# Mutating an antibody Fv against a CUB domain of human cubilin

Target, the cubilin CUB domain: CGGVFNFSSGIITSPAYSYADYPNDMHCLYTITVSDDKVIELKFSDFDVVPSTSCSHDYLAIYDGANTSDPLLGKFCGSKRPPNVKSSNNSMLLVFKTDSFQTAKGWKMSFRQT

Starting Fv: VH: EVQLVQSGAEVKKPGSSVKVSCKASGGTSSFLGVSWVRQAPGQGLEWMGGIFNNGVTTNYAQKFQGRVTITADESTSTAYMELSSLRSEDTAVYYCAREDRPTSKPTASWGQGTLVTVSS VL: NFMLTQPHSVSESPGKTVTISCTRSSGDEDLNYVYWYQQRPGSAPTTVIYRNDKRPSGVPDRFSGSIDSSSNSASLTISGLKTEDEADYYCQSADLSRKVLVFGGGTKLTVL

Predicted starting complex, target first:
Amino acid sequence: CGGVFNFSSGIITSPAYSYADYPNDMHCLYTITVSDDKVIELKFSDFDVVPSTSCSHDYLAIYDGANTSDPLLGKFCGSKRPPNVKSSNNSMLLVFKTDSFQTAKGWKMSFRQT
Amino acid sequence: EVQLVQSGAEVKKPGSSVKVSCKASGGTSSFLGVSWVRQAPGQGLEWMGGIFNNGVTTNYAQKFQGRVTITADESTSTAYMELSSLRSEDTAVYYCAREDRPTSKPTASWGQGTLVTVSS
Amino acid sequence: NFMLTQPHSVSESPGKTVTISCTRSSGDEDLNYVYWYQQRPGSAPTTVIYRNDKRPSGVPDRFSGSIDSSSNSASLTISGLKTEDEADYYCQSADLSRKVLVFGGGTKLTVL
């Protein structure tokens, strides 16, 4: 799972999205890189990740840069779509983590440079 | 749609074991979970344990840990619950409940229940 | 420990609306997905709501579920009450840390 996305726009989904729940015990890393002078905007069309306090079990975390040491833009779980997320530079890291208990539909999002 | 048929009623002596079966038909071969839930006379529903993620994970309520074993046989679409060291307070109706994974609309079904009576 | 609290009983007249609550005991954890089950006397339970607010096929749309995060509770709402709705109702959720499912104590609905 995961991937490297070096495009001006695209669509990313959680594993097994649309035909099954996402698997347990996933640790998926997605890197997005756009043109040097552009930033990245994410928009969610679907989002359903098992809710928990502080998203401590299953979550999608989004970092402003290519590393988990870069600023956290948001950490999301639950059934409400996250708001649009925008980077400050031309790269972004998404981390999708799931634990060993309970699953949900997953997520679908588009990205574009702006 | 999934239909669940459980094995028939049983009368057991204290200290023995019981194994209840739950056969699924008419659904997908994969499941999100199969739970075993019991109901003592006049009481509410009590979760005993379950087998999840198409058989990958099994979890038990603390009260039953060490006495209950839950398994599934994919070839027969049958789940089993075995409860050992039976006592009179284990007299109850035992239900299986199964959640399947269709793409957009998971189904959830209950078996008809199995009465287990523990008496001398 | 994680507990789900329901009122012991509720009653309402035919045609009216009733709401049955399900509250997670105080603690640090938020309520996750909630399921609702109906059990008529002498019968096996049936699922009326799954994953907070979704209805299985064959369940009338007068059954609805909701979550209130501020009170850490779920609600089952039954509108247009019919005498056939007289039953026990159970909520169920998960303790994600202990990896177990937890049932509420049940609510007897009387339709007078």
């Amino acid at each position: 799972c995961g991937g490297v996305f070096n495009f001006s726009s695209g669509i990313i989904t959680s594993p097994a999205y649309s035909y099954a729940d996402y698997p347990n015990d996933m640790h998926c890393l997605y890197t997005i890189t756009v043109s040097d002078d552009k930033v990245i905007e994410l928009k969610f069309s679907d989002f359903d990740v098992v809710p928990s306090t502080s998203c401590s079990h299953d979550y999608l975390a989004i970092y402003d840069g290519a590393n988990t040491s870069d600023p956290l833009l948001g950490k999301f779980c639950g059934s409400k779509r996250p708001p649009n997320v925008k980077s400050s530079n031309n790269s972004m890291l998404l981390v999708f983590k799931t634990d060993s208990f309970q699953t949900a539909k997953g997520w679908k999002m588009s990205f574009r440079q702006t | 749609e999934v239909q669940l048929v459980q094995s028939g009623a049983e009368v057991k002596k204290p200290g023995s074991s019981v194994k209840v079966s739950c056969k699924a038909s008419g659904g997908t071969s994969s499941f999100l979970g199969v739970s075993w839930v019991r109901q003592a006379p006049g009481q509410g529903l009590e979760w005993m344990g379950g087998i999840f993620n198409n058989g990958v994970t099994t979890n038990y309520a603390q009260k039953f840990q060490g006495r209950v074993t839950i398994t599934a046989d994919e070839s027969t679409s049958t789940a089993y619950m075995e409860l050992s060291s039976l006592r009179s307070e284990d007299t109850a109706v035992y239900y299986c409940a199964r959640e399947d994974r269709p793409t957009s609309k998971p189904t959830a079904s209950w078996g008809q229940g199995t009465l287990v009576t523990v008496s001398s | 420990n994680f507990m789900l609290t329901q009122p012991h009983s509720v009653s309402e007249s035919p045609g009216k609306t009733v709401t049955i609550s399900c509250t997670r005991s105080s603690g640090d954890e938020d309520l996750n997905y909630v399921y609702w089950y109906q059990q008529r006397p002498g019968s096996a339970p049936t699922t009326v709501i799954y994953r907070n607010d979704k209805r299985p096929s064959g369940v009338p749309d007068r059954f609805s579920g909701s979550i209130d995060s501020s009170s850490n509770s779920a609600s089952l709402t039954i509108s247009g009450l019919k005498t056939e709705d007289e039953a026990d109702y159970y909520c169920q959720s998960a303790d994600l840390s202990r990896k177990v499912l937890v049932f509420g104590g049940g609510t007897k609905l009387t339709v007078l």

The site lies in the target's loops. It offers nonpolar surface at Val50, Pro51, Phe101 and Ala104, acidic groups at Asp21 and Asp48, and polar partners including Asn24, Thr53, His57 and Gln102.

All structures and binding changes here are computed predictions, unconfirmed by measurement. Numbering is sequential along each chain. Binder residues are labelled VH or VL, and the rest are the target's. Each mutant is built on and compared with the incumbent, the best design so far.

## 1. VH Asn53Ser + VH Thr103Gly + VL Ser97Pro

VH Asn53 hydrogen-bonds to Asn24, VH Thr103 grazes Ser18 and Tyr19, and VL Ser97 grazes His57. The mutant is about level by the score and is not kept. The serine bonds to Asn24 and the Ser100 backbone, and the proline rests against His57. Packing lost elsewhere, at Ala104 and Phe101, may offset these gains.

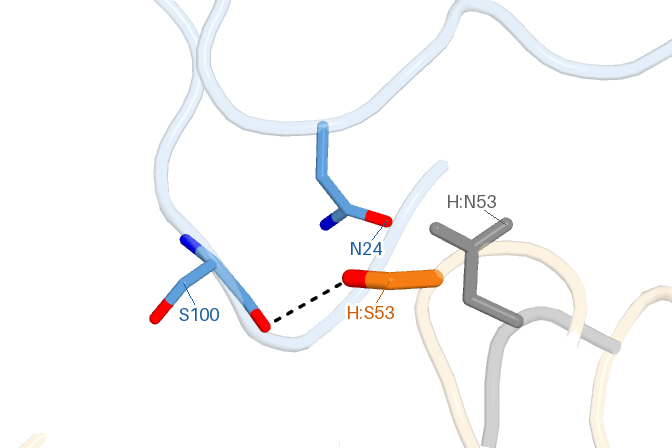
VH Asn53Ser with target Asn24 and Ser100, showing the old side chain in gray, the new in orange and target residues in blue. The close-ups each come from a single predicted structure, whose polar contacts are dashed; some don't hold up in repeat predictions, and the text doesn't count them.

## 2. VL Asp95Met

VL Asp95 only brushes Phe101. The modelled interface is about as good as before, and the incumbent stays. Methionine also only brushes the ring, so its nonpolar surface probably goes unused.

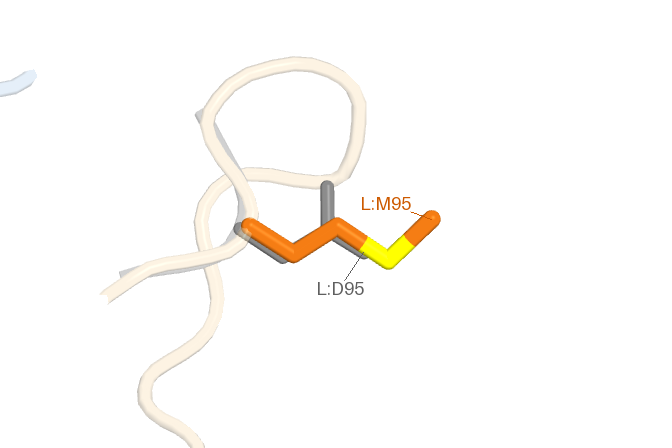
VL Asp95Met, with no target residue near enough to draw.

## 3. VH Phe31Tyr + VH Gly33Ala + VH Asn53Ser + VL Tyr33Asn

VH Phe31 and VH Gly33 have no stable contacts, and VH Asn53 bonds to Asn24. VL Tyr33 hydrogen-bonds to Asp48 and covers Val50, Pro51 and Ala104. The mutant is inferior by the score. VH Tyr31 bonds to Asn24 and VH Ser53 to Asp25, but VL Asn33 scarcely reaches Val50 and Pro51. Losing the ring is a plausible cause, though it is not isolated.

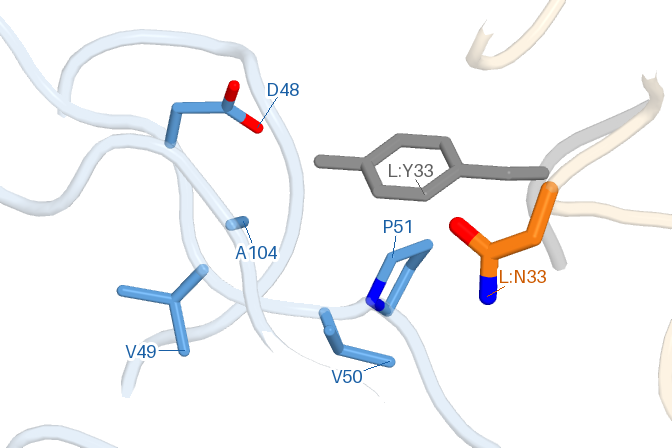
VL Tyr33Asn with target Asp48, Val50, Pro51 and Ala104.

## 4. VH Phe52Ile + VL Asn32Val + VL Tyr33Asn + VL Ser97Pro

VH Phe52 lies against Phe101 and VL Asn32 against Pro51. VL Tyr33 spans Asp48 and the nonpolar patch beside it, while VL Ser97 grazes His57. The modelled interface deteriorates sharply, leaving no reliable pose to inspect. The tyrosine loss shared with mutant 3 is one suspect.

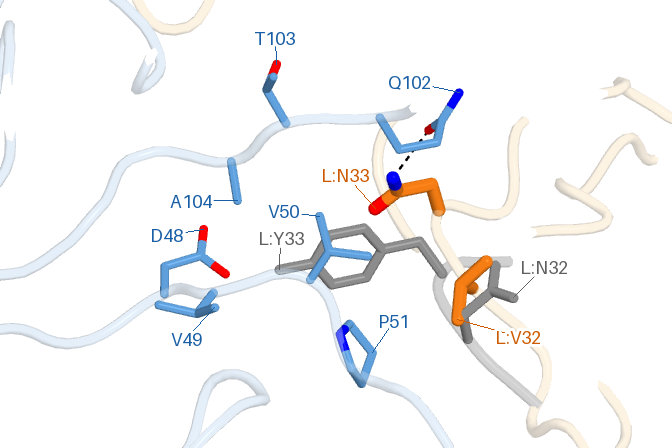
VL Tyr33Asn + VL Asn32Val with target Asp48, Val50, Pro51 and Ala104.

## 5. VH Thr103Phe + VL Asn32Tyr + VL Tyr33Asn

VH Thr103 skims Ser18 and Tyr19, and both VL residues meet the Pro51 patch. By the score this mutant is far inferior, and its placement is uncertain. A tyrosine next door apparently cannot stand in for VL Tyr33, at least in this combination.

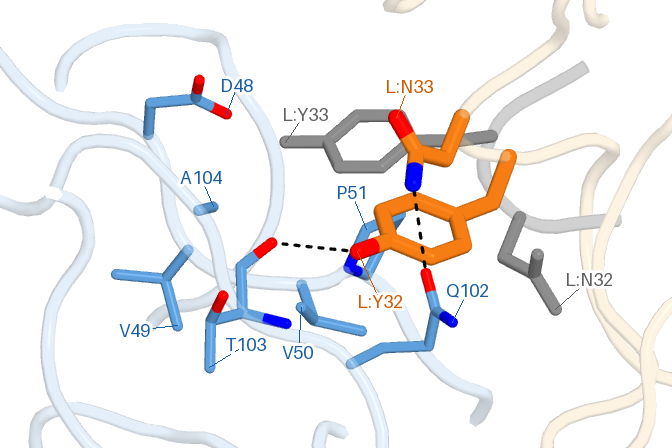
VL Tyr33Asn + VL Asn32Tyr with target Asp48, Val50, Pro51 and Ala104.

## 6. VL Glu29Ser

VL Glu29 makes glancing contact with Thr53. The result is a near tie, so the starting design remains the incumbent. Serine is equally peripheral, suggesting that the charge contributes little at this stage.

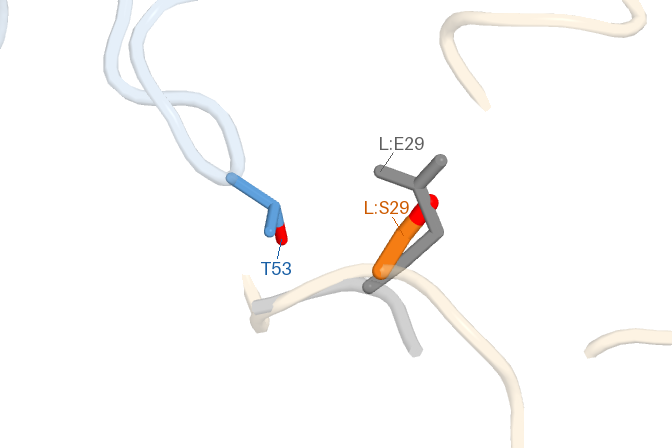
VL Glu29Ser beside target Thr53.

## 7. VH Thr103Gly + VL Tyr33Asp + VL Ala94Val + VL Ser97Asp

VL Tyr33 holds Asp48 and the adjacent patch. The others touch lightly: VH Thr103 at Ser18 and Tyr19, VL Ala94 at Phe101, and VL Ser97 at His57. The modelled interface deteriorates greatly, and no dependable pose emerges. Aspartate at VL 33 removes the ring and could repel Asp48, although the four effects cannot be separated.

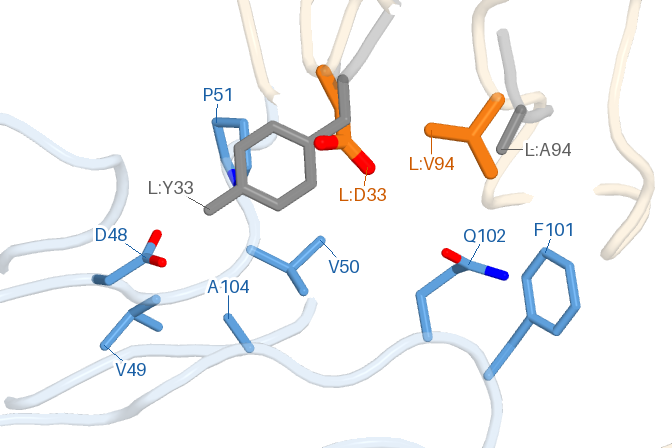
VL Tyr33Asp + VL Ala94Val with target Asp48, Val50, Pro51 and Phe101.

## 8. VL Asp30Leu + VL Arg51Tyr + VL Lys99Tyr

VL Asp30 bonds through its backbone to Thr53. VL Arg51 forms a salt bridge with Asp21 and bonds to the target's Thr103 backbone. VL Lys99 bonds to Ser100 and lies along Phe101. The mutant is far inferior by the score and cannot be placed with confidence. Removing three charged residues probably strips away several polar anchors at once.

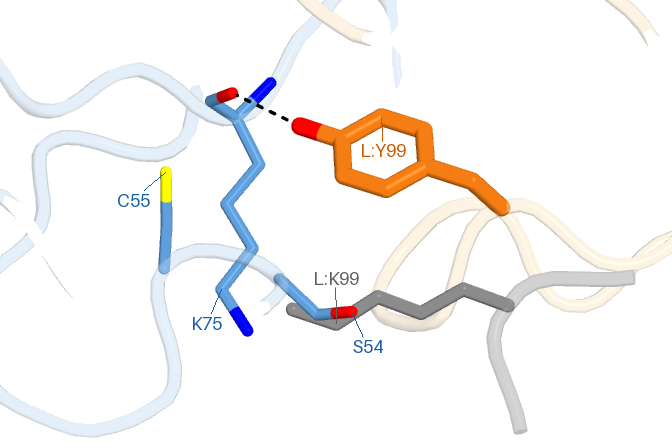
VL Lys99Tyr, with the old binder laid onto the new pose, near target Ser54, Cys55 and Lys75.

## 9. VH Gly33Ala + VL Tyr33Phe + VL Leu96Gln

VH Gly33 has no lasting contact, VL Tyr33 bonds to Asp48, and VL Leu96 nestles among Val50, His57, Phe101 and Gln102. The modelled interface deteriorates severely, with no trustworthy pose. A polar amide may suit the leucine's largely nonpolar niche poorly, and the lost tyrosine hydroxyl may add to the cost.

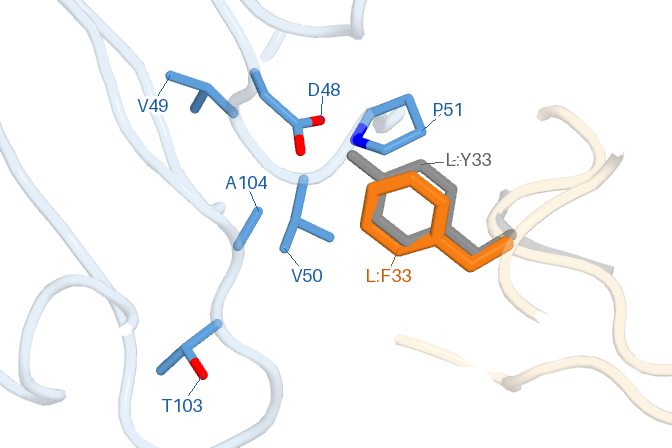
VL Tyr33Phe with target Asp48, Val50, Pro51 and Ala104.

## 10. VH Phe52Ile + VL Tyr33Phe + VL Ser97Asp

VH Phe52 meets Phe101, VL Tyr33 bonds to Asp48, and VL Ser97 grazes His57. The mutant is comparable by the score and is set aside. Isoleucine still meets Phe101, and aspartate hydrogen-bonds to His57. Phenylalanine preserves the ring's packing without the Asp48 bond, while VL Arg51 loses its salt bridge. Gains and losses may cancel.

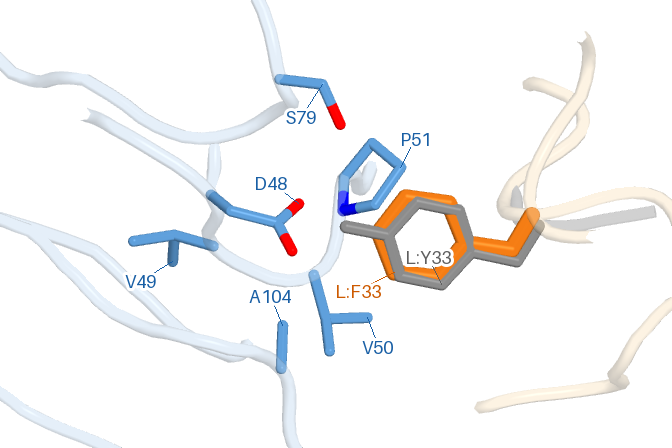
VL Tyr33Phe with target Asp48, Val50, Pro51, Ser79 and Ala104.

## 11. VL Ser97Asp

VL Ser97 hardly reaches His57. The modelled interface improves, and this mutant becomes the incumbent. Aspartate hydrogen-bonds to His57, probably because its carboxylate reaches farther and is a good acceptor for the imidazole. This suggests that accompanying mutations masked its benefit in mutants 7 and 10.

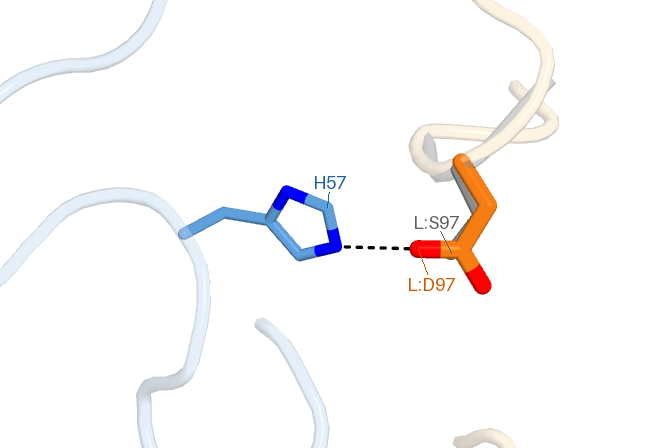
VL Ser97Asp beside target His57.

## 12. VH Thr103Asn + VH Thr107Leu + VL Asn32Gly + VL Ala94Val

In the new incumbent, neither VH threonine has a stable contact. VL Asn32 rests on Pro51 and VL Ala94 on Gln102. The mutant is slightly superior by the score, and all four mutations are carried forward. VH Asn103 pairs backbone to backbone with Tyr19, VL Val94 meets Phe101, and VH Asn53 gains a bond to Asp25. The glycine gives up most contact with Pro51, and the leucine finds no partner. The small gain cannot be assigned to one mutation.

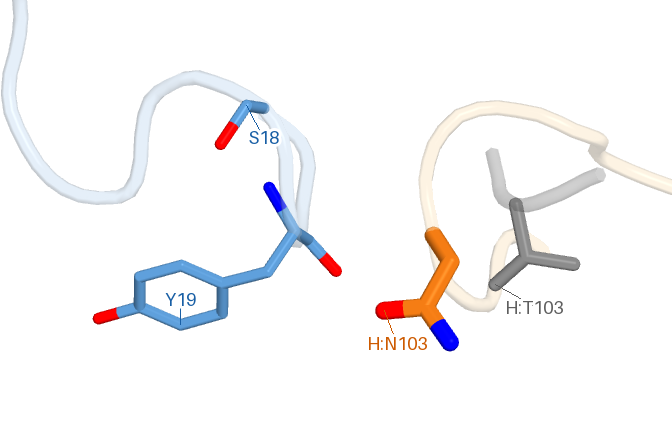
VH Thr103Asn with target Ser18 and Tyr19.

## 13. VH Asn53Ser

VH Asn53 now lies against Asn24 and bonds to Asp25. The modelled interface deteriorates. Serine only skims target Asn24 and Thr103, and VH Asn103 loses its Tyr19 bond. The shorter side chain seems to lack reach here. It did form bonds in mutant 1, so its effect probably depends on its neighbours.

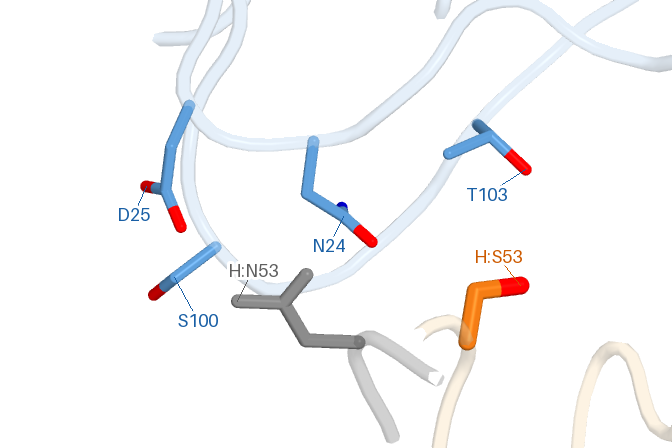
VH Asn53Ser with target Asn24, Asp25, Ser100 and Thr103.

## 14. VH Asn53Thr + VL Asp95Phe + VL Leu96Thr

VH Asn53 engages Asn24 and Asp25, VL Asp95 brushes Phe101, and VL Leu96 contacts Val50, Ser52, His57, Phe101 and Gln102. This mutant is inferior by the score. VH Thr53 bonds to Asn24 but not Asp25, the phenylalanine stays marginal, and VL Thr96 loses Val50 and Gln102. Together with mutant 9, this suggests that VL 96 needs nonpolar bulk, though neither isolates it.

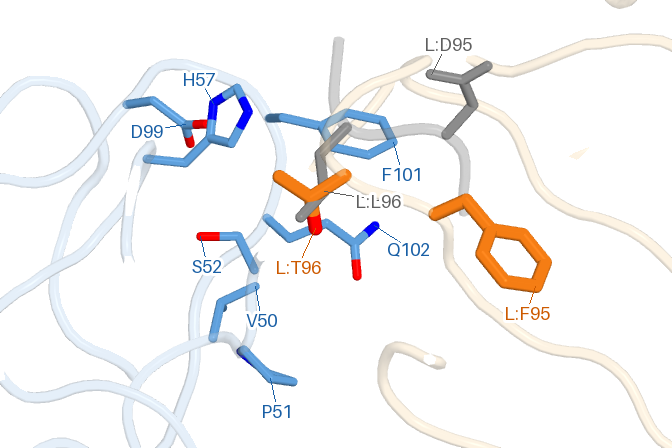
VL Leu96Thr + VL Asp95Phe with target Val50, His57, Phe101 and Gln102.

## 15. VH Ser30Gly

VH Ser30 has no persistent target contact. The score is essentially unchanged, and the incumbent stays. Glycine makes no contact either. New VH Arg101 bonds to Asp21, Asn24 and Phe101 may balance those lost elsewhere at Tyr19 and Thr53.

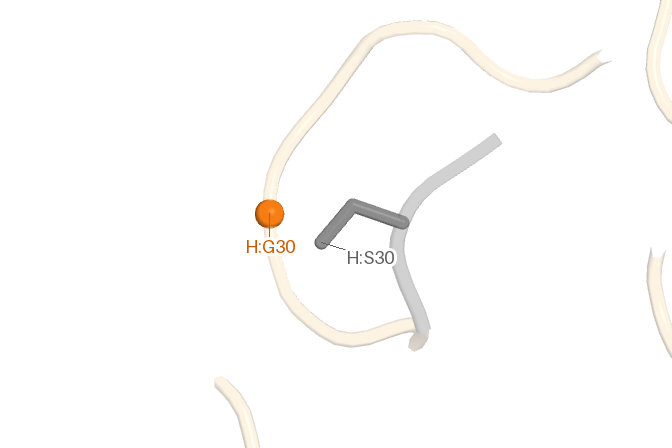
VH Ser30Gly, with no target residue within drawing range.

## 16. VH Phe52Val

VH Phe52 sits against Phe101. The mutant roughly matches the incumbent and is not adopted. Valine keeps the contact, as isoleucine does in mutant 10, so an aromatic ring appears unnecessary here.

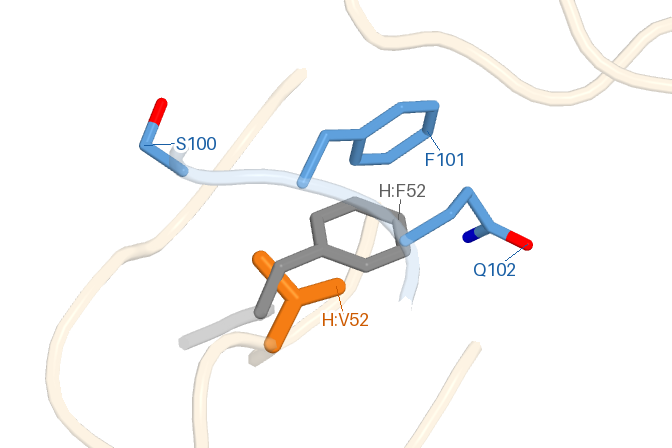
VH Phe52Val with target Ser100, Phe101 and Gln102.

## 17. VH Ser30Gly + VH Pro106Asn + VL Leu31Ile

None of these residues touches the target consistently. The mutant is far superior by the score and becomes the incumbent. The new residues make no stable contacts either, but the interface shifts. VH Asn103 now bonds to Asn24 and, through its backbone, to target Thr103, while VH Phe52 and VH Asn53 lose their contacts. Removing proline may free CDR-H3 to reshape, but that mutation is not isolated, and contacts alone do not explain so large a gain.

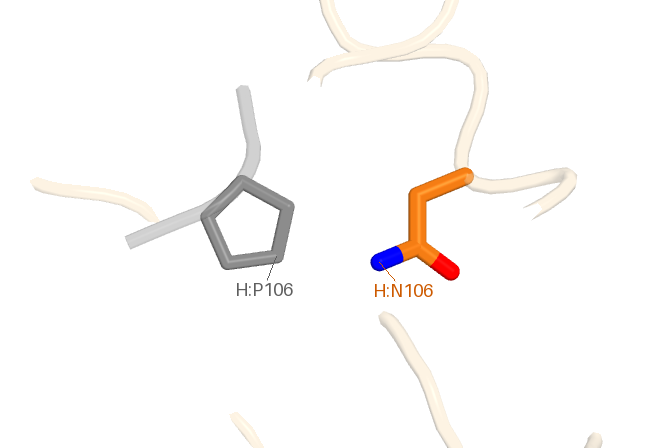
VH Pro106Asn, with the old binder laid onto the new pose and no target residue close enough to draw.

## The final design

Mutant 17 is the best overall: VH: EVQLVQSGAEVKKPGSSVKVSCKASGGTSGFLGVSWVRQAPGQGLEWMGGIFNNGVTTNYAQKFQGRVTITADESTSTAYMELSSLRSEDTAVYYCAREDRPNSKNLASWGQGTLVTVSS VL: NFMLTQPHSVSESPGKTVTISCTRSSGDEDIGYVYWYQQRPGSAPTTVIYRNDKRPSGVPDRFSGSIDSSSNSASLTISGLKTEDEADYYCQSVDLDRKVLVFGGGTKLTVL

It carries VH Ser30Gly + VH Thr103Asn + VH Pro106Asn + VH Thr107Leu + VL Leu31Ile + VL Asn32Gly + VL Ala94Val + VL Ser97Asp. Its predicted binding is far better than that of the starting Fv, and its interface is modelled with confidence.

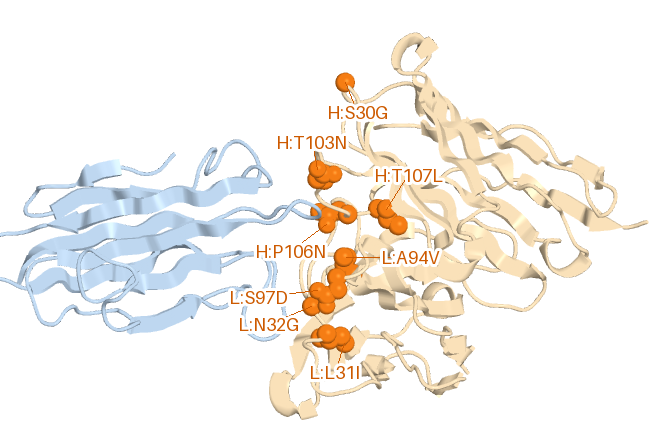
The final complex, with the target pale blue, the binder pale orange and side chains that differ from the start as orange spheres.

## What this target wants

The predictions favor nonpolar VL contacts surrounded by polar anchors. VL 33 suits an aromatic ring over Val50, Pro51 and Ala104, preferably tyrosine, which also bonds to Asp48. VL Leu96 covers Val50 and His57, while VL Val94, VL Lys99 and VL Leu101 gather around Phe101.

Aspartate at VL 97, facing His57, is the only improvement shown by a single mutation. In the final model, VL Arg51 and VH Arg101 also pair with Asp21, and VL Lys54 with Asp48, which argues for basic side chains there. VL Glu29 and VL Asp30 hold Thr53. CDR-H3 lies along target Phe101 to Thr103, bonding largely through backbone groups, with VH Asn103 reaching Asn24.

The predictions disfavor small polar residues at VL 33, polar replacements for VL Leu96, and removing VL Asp30, VL Arg51 and VL Lys99 together, although this evidence all comes from combined mutations. Extra nonpolar bulk at VL 95 shows no predicted benefit.